Fitting an antibody to a putative bacterial endonuclease

The target was a small bacterial protein described as a putative endonuclease, and the sequence used may be just one domain of it. The binder was an antibody Fv, the paired variable domains of a heavy and a light chain.

Target sequence: MFTVYVLHCPSYNKIYIGFTSDLESRLKSHNIFASKGWTIKFRPWVLIYTEEYTSKAEAMKREKNFKGAKGRAEIWNMIKLRKDN

Starting antibody: VH: DVQLQESGPSLVKPSQTLSLTCSVTGDSIRGIMWSWIRKFPGNRLEYMGYVSPGGSKYYNPSLKSRISITRDTSKNQYYLDLNSVTTEDTATYYCANYDLDYWGQGTLVTVSA VL: DIVLTQSPATLSVTPGNSVSLSCRASQSVDIYLHWYQQKSHESPRLLIKYASQSVSGIPSRFSGSGSGTDFTLSINSVETEDFGMYFCQQSARLIKTFGGGTKLEIK

In silico complex, binder last:
């Protein structure tokens, strides 16, 4: 089982799009264990979206589509809905 | 001014399925992750799980596949089903968003013969 | 699972005095620790998010501190409306967990 996920950093209005076979471990890495790199600069991260696939190839394709212009627009619309609530 | 309201039976017999509805008003449930939480007698809170806009679900392993969380965006509602209940499932049940900054008022469900 | 241990279980205070409530995590949760108030027959109310960030509409007498495993909620000059239960909650994992609570009651 593979999960495509989106994180949002409200403080800097950044998004992170990824996929993983183990979402719990991946979130722990983003939130706790990473000691260097881009994502540590923008903590805290908020999980705003997940989608599951049985195929790694389908998850990778979905992640790539999310990183495109239409996919990012969809993500920013979800973030807008969260803020306006 | 988003508001959440739980509804469903207040009494359920052992071995039956506990079914609850969360009705959301003031905005659409589309595009947001939604959760169920319960508070047992004695003030212990347990996070039960979520449903995501992408359709994926994640459940607390303590519930051993007894749990199902679903949604109907056309009714602006999401749902909890908890199968094979026992008296240990007696609790106040809350709906909330994933970030837990919007909570319903809670509904007490008693499981008793 | 991350266990959150709150102390004390009950705290009796005279209005006007200040108090501190403790939350200790069994593993690091970095800053992903939040504080809630719950009065009788009410739902939990978020007081402090991400260890120390203020929440709109919450009186400034509530403040939070800590990171990693040790966290404190401070209430400066307790008011009669503050009596009730206080819970900490971690969001460092997919499955959120809550502390057992501290009951704040009038002395």
């Amino acid at each position: 089982m593979f999960t495509v996920y989106v994180l949002h950093c409200p403080s800097y209005n950044k998004i992170y799009i990824g996929f993983t076979s183990d979402l719990e471990s991946r979130l722990k890495s983003h939130n706790i264990f990473a000691s260097k790199g881009w994502t540590i600069k923008f903590r805290p991260w908020v999980l705003i979206y997940t989608e599951e696939y049985t195929s790694k190839a389908e998850a990778m394709k979905r992640e790539k589509n999310f990183k495109g212009a239409k996919g990012r627009a969809e993500i920013w619309n979800m973030i807008k809905l969260r803020k306006d609530n | 001014d988003v508001q959440l309201q739980e509804s469903g039976p207040s009494l359920v017999k052992p071995s039956q399925t506990l079914s609850l509805t969360c009705s959301v008003t003031g905005d659409s449930i589309r595009g947001i992750m939604w959760s169920w939480i319960r508070k047992f007698p004695g003030n212990r809170l347990e996070y039960m799980g979520y449903v995501s806009p992408g359709g994926s679900k994640y459940y607390n392993p303590s519930l051993k596949s007894r749990i199902s969380i679903t949604r109907d965006t056309s009714k602006n509602q999401y749902y909890l089903d908890l199968n094979s209940v026992t008296t240990e499932d007696t609790a106040t049940y809350y709906c909330a968003n994933y970030d837990l900054d919007y909570w319903g008022q809670g509904t007490l469900v008693t499981v008793s013969a | 699972d991350i266990v959150l241990t709150q102390s004390p279980a009950t705290l009796s205070v005279t209005p006007g005095n200040s108090v501190s409530l403790s939350c200790r995590a069994s593993q690091s949760v970095d800053i992903y620790l939040h504080w809630y108030q719950q009065k009788s027959h009410e739902s939990p109310r978020l007081l402090i998010k991400y260890a120390s960030q203020s929440v709109s509409g919450i009186p400034s007498r509530f403040s939070g501190s800590g990171s990693g495993t040790d966290f404190t909620l401070s209430i400066n000059s307790v008011e009669t409306e503050d009596f009730g239960m206080y819970f900490c909650q971690q969001s460092a994992r997919l499955i959120k967990t809550f502390g057992g609570g501290t009951k704040l009651e009038i002395k």

Numbering runs sequentially along each chain, and residues not marked heavy or light belong to the target. The site centered on a strand running from V46 to E52, flanked by a helical stretch from L23 to F33 and by the end of the chain, from M78 to N85. The heavy chain covered the strand and the chain end, while the light chain met the helical stretch and the loop at P44. All structures and binding outcomes here were estimated by computation, and none has been measured.

The first design substituted R to S at light position 93, in CDR-L3, and was predicted to bind more tightly than the start. The arginine had rested against the target's K28, putting positive charge next to positive charge. Serine, small and neutral, formed a hydrogen bond to E24 instead. Relief of that repulsion was the likely benefit, and the substitution was carried forward.

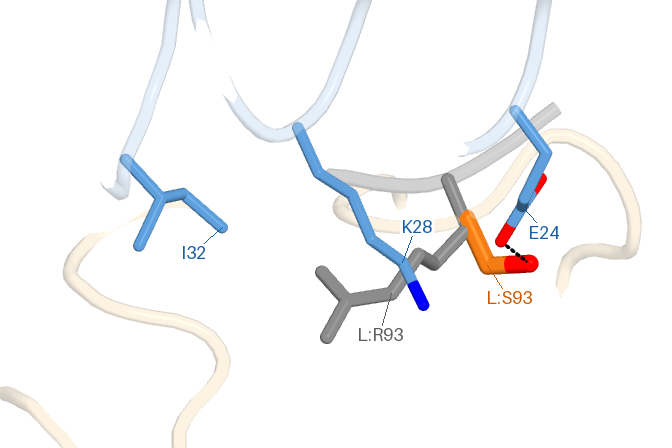
R to S at light position 93, with the old side chain in gray, the new one in orange, and target residues E24, K28 and I32 in blue. The close-ups each come from a single predicted structure, whose polar contacts are dashed; the text counts only contacts that most of the models share.

The next design combined Y to F at heavy position 50 with S to R at heavy position 56, both in CDR-H2, and scored level with the best design so far. Heavy Y50 had only grazed the target, and phenylalanine made no lasting contact. Arginine gave up the serine's hydrogen bonds to T50 for a salt bridge with E52, while heavy Y58 picked up a hydrogen bond to T50. The gains and losses may have cancelled, and neither substitution was kept.

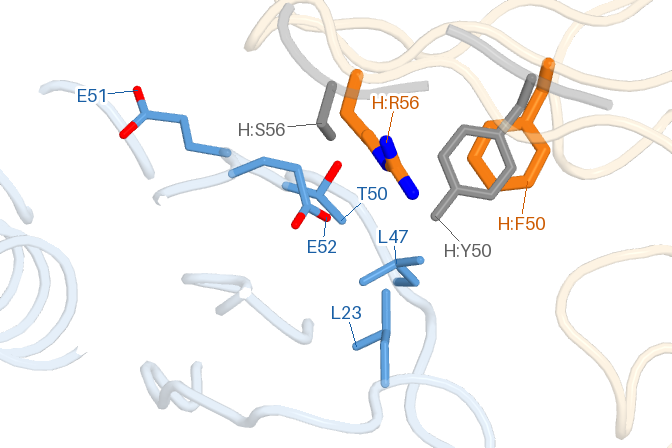
S to R at heavy position 56 and Y to F at heavy position 50, near target L23, L47, T50, E51 and E52.

Pairing S to R at heavy position 56 with S to K at light position 93 was strongly disfavored by the calculation. The arginine again traded hydrogen bonds to T50 for a salt bridge with E52. The lysine lost the serine's hydrogen bond to E24 and brought positive charge back beside K28. Since the arginine had been tolerated before, lysine was the likelier cause, although this pair could not establish that.

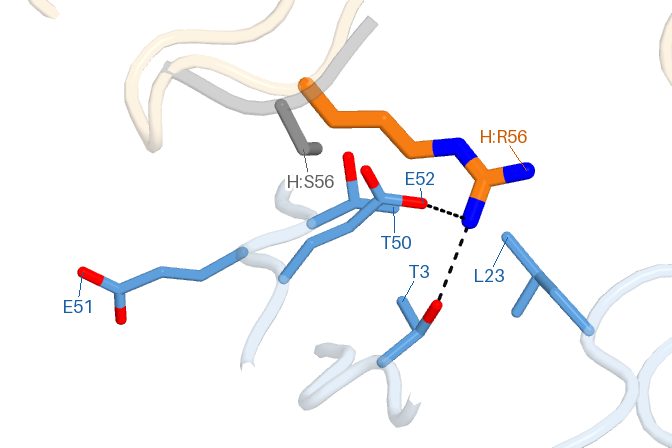
S to R at heavy position 56, with target T3, L23, T50, E51 and E52.

G to Y at heavy position 31, in CDR-H1, left predicted binding about the same. Glycine had hardly reached the target, whereas tyrosine lay against M78 and L81 and made a backbone hydrogen bond to R82. The contacts did not explain why this brought no benefit, and glycine stayed.

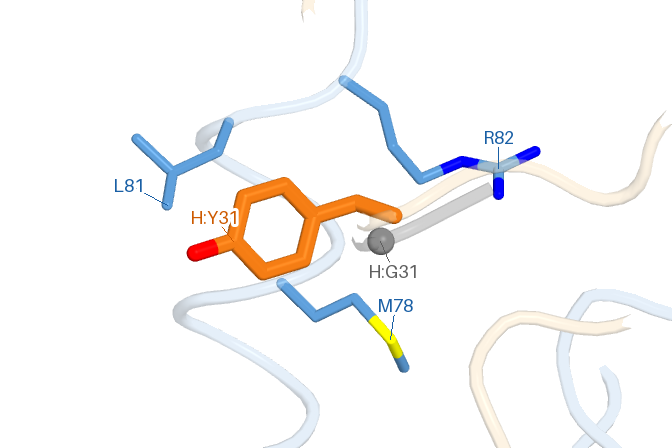
G to Y at heavy position 31, beside target M78, L81 and R82.

A design with M to F at heavy position 33 and I to H at light position 95 scored below the best design so far. Heavy M33, in CDR-H1, had sat on the strand at L47 and I48, and phenylalanine extended that contact to Y49 and T50. The histidine, in CDR-L3, gained a backbone hydrogen bond to E24. However, heavy I32 lost its packing against R82, as did heavy S52 against T50. A rigid ring may have displaced neighbors that flexible methionine accommodated, though the histidine could also have contributed.

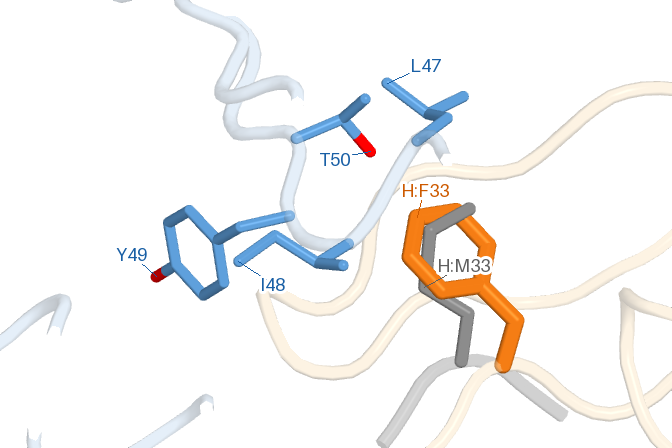
M to F at heavy position 33, with target L47, I48, Y49 and T50.

I to N at heavy position 32, together with G to S at heavy position 54, was computed to be favorable. In CDR-H1, isoleucine had simply leaned on R82, while asparagine offered it a hydrogen bond. In CDR-H2, glycine had scarcely met the strand, while serine nestled against Y49 and E51 and hydrogen bonded to the backbone of T50. Nearby, heavy S56 moved its hydrogen bonding from T50 to the backbone of E52. Better polar pairing at either position could explain the gain, and both substitutions were carried forward.

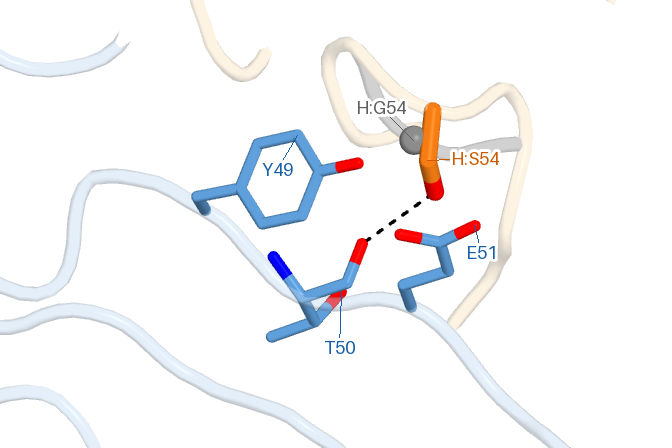
G to S at heavy position 54, alongside target Y49, T50 and E51.

With I to K at light position 95, the calculation showed no real change. Both residues made the same hydrogen bond to E24 through their backbone, which probably made the side chain unimportant. Lysine formed no salt bridge there, and isoleucine was retained.

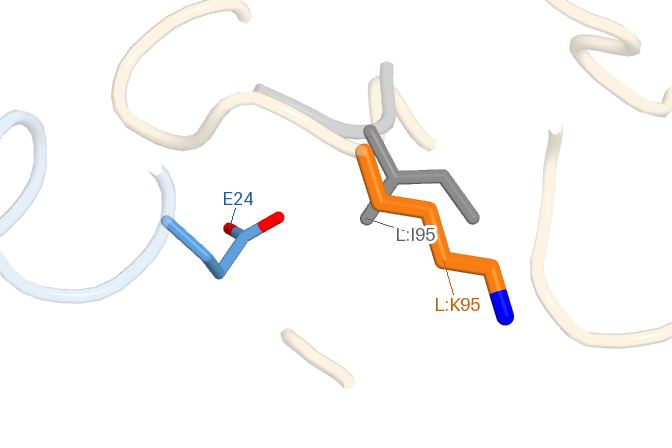
I to K at light position 95, next to target E24.

V to A at light position 55 and I to L at light position 95 together scored on a par with the best design so far. Light V55, in CDR-L2, had only brushed N85, and alanine had no consistent contact. Leucine preserved the backbone hydrogen bond to E24. Little changed at the interface, and neither was adopted.

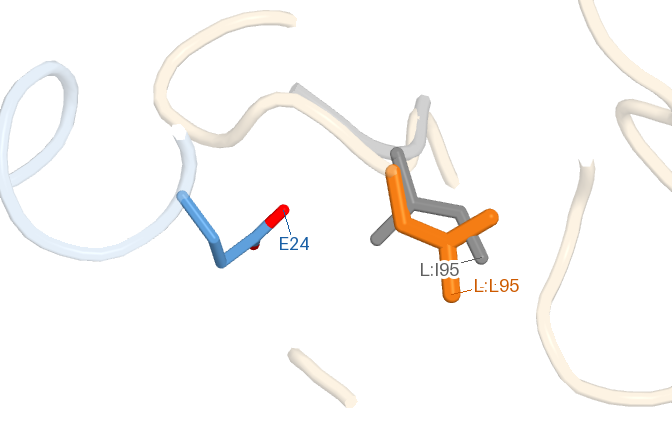
I to L at light position 95, with target E24.

S to K at heavy position 56, combined with K to S at light position 49, was predicted to bind much more weakly. The new lysine still touched E51 but lacked the serine's hydrogen bond to the E52 backbone, and heavy M33 lost contact with Y49. Light K49, a framework residue, had made only a glancing contact with N85, which serine did not maintain. A looser hold on the strand was a plausible cause, although the framework substitution might have acted indirectly.

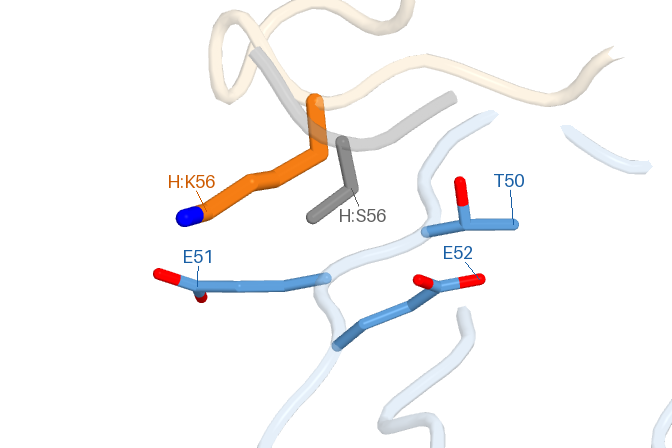
S to K at heavy position 56, near target T50, E51 and E52.

On its own, L to F at light position 94 scored far below the best design so far. This CDR-L3 leucine lay against L23, E24 and L27 and made a backbone hydrogen bond to E24. Phenylalanine kept those contacts, while a neighboring hydrogen bond to E24 was lost at light I95 and gained at light S93. The contacts alone did not account for so large a drop, but the ring may have been too bulky for this patch of helix.

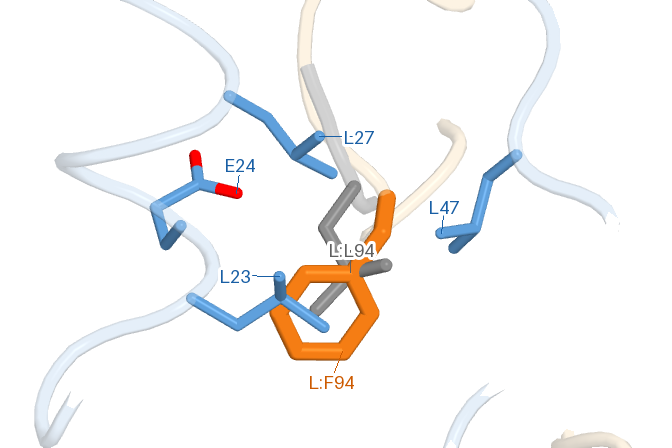
L to F at light position 94, among target L23, E24, L27 and L47.

D to H at heavy position 101, in CDR-H3, was computed to be roughly neutral. Aspartate had rested on N85, and histidine found no stable partner. Heavy D99 lost its salt bridge with R82, while heavy Y102 gained a hydrogen bond to the K83 backbone. The end of the target chain seemed to tolerate some rearrangement, and the substitution was set aside.

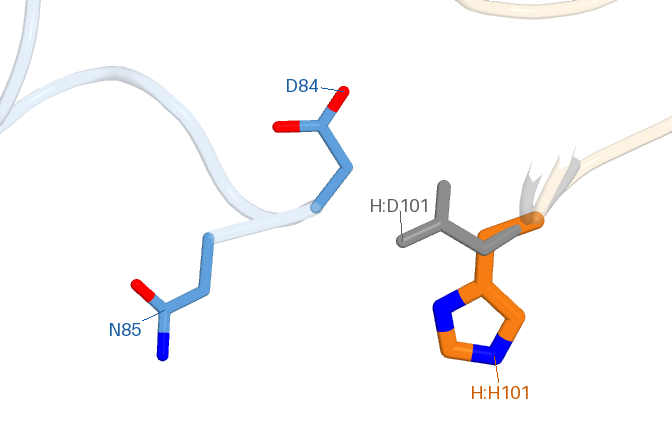
D to H at heavy position 101, beside target D84 and N85.

Another design joined P to V at heavy position 53 with S to R at light position 93, and the calculation disfavored it heavily. Valine covered Y49 and M78 as proline had, though it may have altered the shape of CDR-H2. The restored arginine formed a salt bridge with E24 but again sat close to K28. This fit the idea that positive charge was costly here even with an acidic partner available, but the share of each substitution remained unknown.

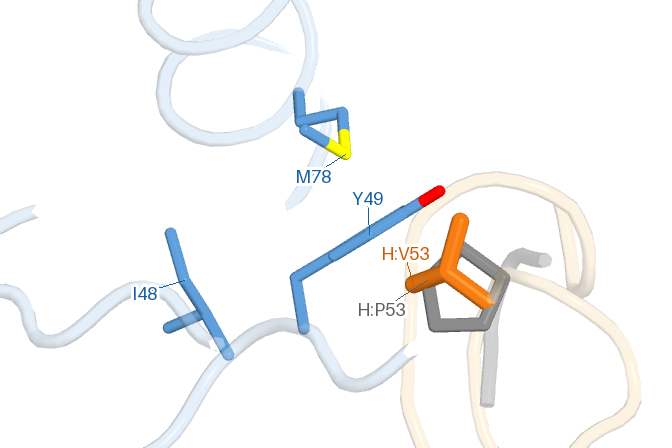
P to V at heavy position 53, with target I48, Y49 and M78.

V to I at light position 29 plus L to V at light position 94 scored above the best design so far. Light position 29, in CDR-L1, only skimmed the target's I32 with either side chain. Light V94 kept the leucine's contacts with L23, E24 and L27, including the backbone hydrogen bond, and heavy Y58 now reached L23. A smaller hydrophobic residue may have let both chains settle against the helix, though an indirect effect of light I29 was also possible. Both were carried forward.

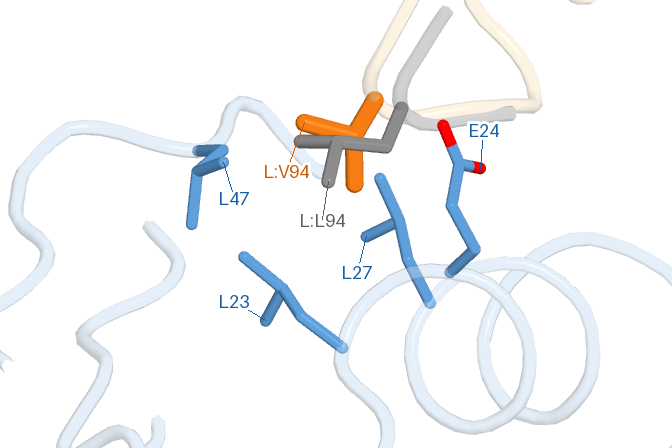
L to V at light position 94, among target L23, E24, L27 and L47.

S to V at light position 28 and V to N at light position 94 were together computed to be very unfavorable. In CDR-L1, valine gained contact with F33 where serine had barely reached the target's I32. Asparagine kept the backbone hydrogen bond to E24 but lost contact with L23, as did heavy Y58. A polar amide was probably a poor match for the target's leucines, although it was not tested alone.

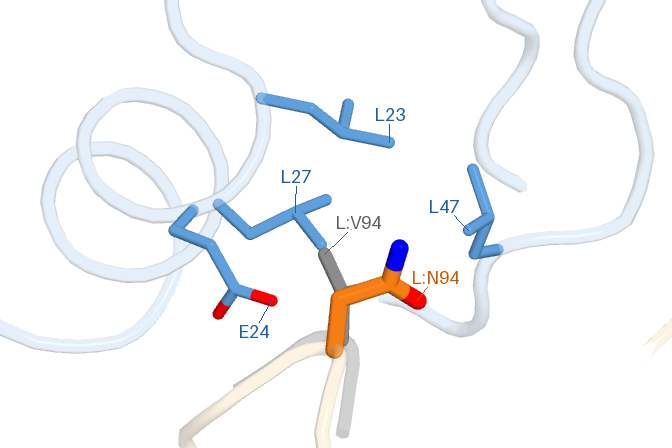
V to N at light position 94, with target L23, E24, L27 and L47.

D to E at heavy position 99, in CDR-H3, made little difference to predicted binding. The longer glutamate preserved the salt bridge with R82 and also touched V46. Either acid apparently served, and aspartate remained.

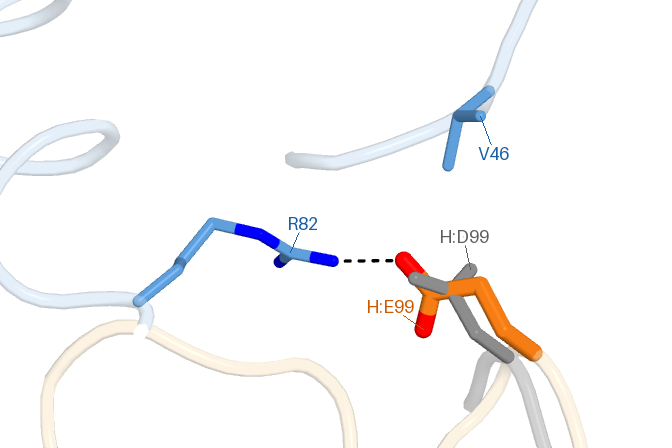
D to E at heavy position 99, near target V46 and R82.

A design carrying S to A at heavy position 56 and A to N at light position 92 was predicted to bind far more weakly. Without its hydroxyl, heavy position 56 lost the hydrogen bond to the E52 backbone and nearly let go of the strand. Light A92, in CDR-L3, had made a backbone hydrogen bond to N31 and lain against the target's I32, and asparagine abandoned both for contact with K28. Either loss, or the combination, could have caused the drop.

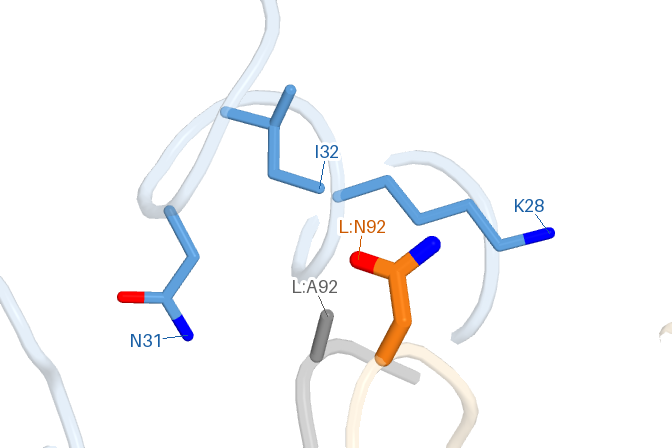
A to N at light position 92, beside target K28, N31 and I32.

The best design overall carried R to S at light position 93, I to N at heavy position 32, G to S at heavy position 54, V to I at light position 29 and L to V at light position 94. It scored far above the start, and its interface was predicted with confidence.

Final antibody: VH: DVQLQESGPSLVKPSQTLSLTCSVTGDSIRGNMWSWIRKFPGNRLEYMGYVSPSGSKYYNPSLKSRISITRDTSKNQYYLDLNSVTTEDTATYYCANYDLDYWGQGTLVTVSA VL: DIVLTQSPATLSVTPGNSVSLSCRASQSIDIYLHWYQQKSHESPRLLIKYASQSVSGIPSRFSGSGSGTDFTLSINSVETEDFGMYFCQQSASVIKTFGGGTKLEIK

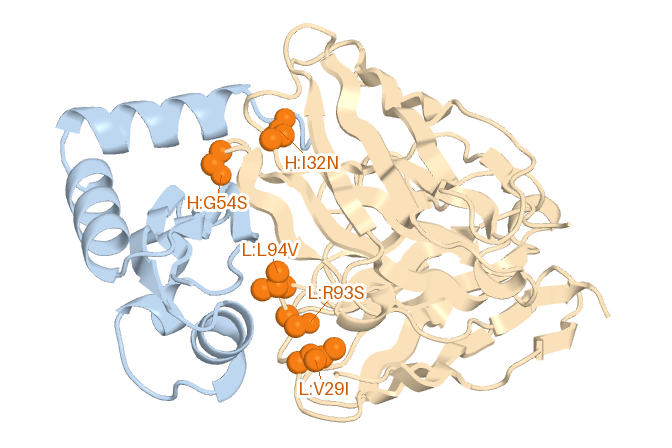
The whole final complex, with the target in pale blue, the antibody in pale orange, and side chains that differ from the start as orange spheres.

Along the target's strand, the predictions favored small polar side chains, with serines at heavy positions 52, 54 and 56 bonding to the backbone of T50 and E52. Heavy M33, heavy P53 and heavy Y98 covered the hydrophobic stretch from L47 to Y49. R82 was met by polar heavy N32 and an acid at heavy position 99, where either length was accepted. Around the helical stretch, the favored design had a compact hydrophobic residue at light position 94, a small neutral one at light position 93, and light A92 and light Y32 holding N31.

The clearest things to avoid, by the calculation, were positive charge at light position 93 and a bulky ring at light position 94. Asparagine at light position 92 or 94 and phenylalanine at heavy position 33 appeared in disfavored pairs, so they warranted caution. So did replacing heavy S56, which was tolerated only in a design where arginine reached E52 and heavy Y58 took over bonding to T50. Extra contact at the rim, as at heavy position 31, brought no predicted gain by itself.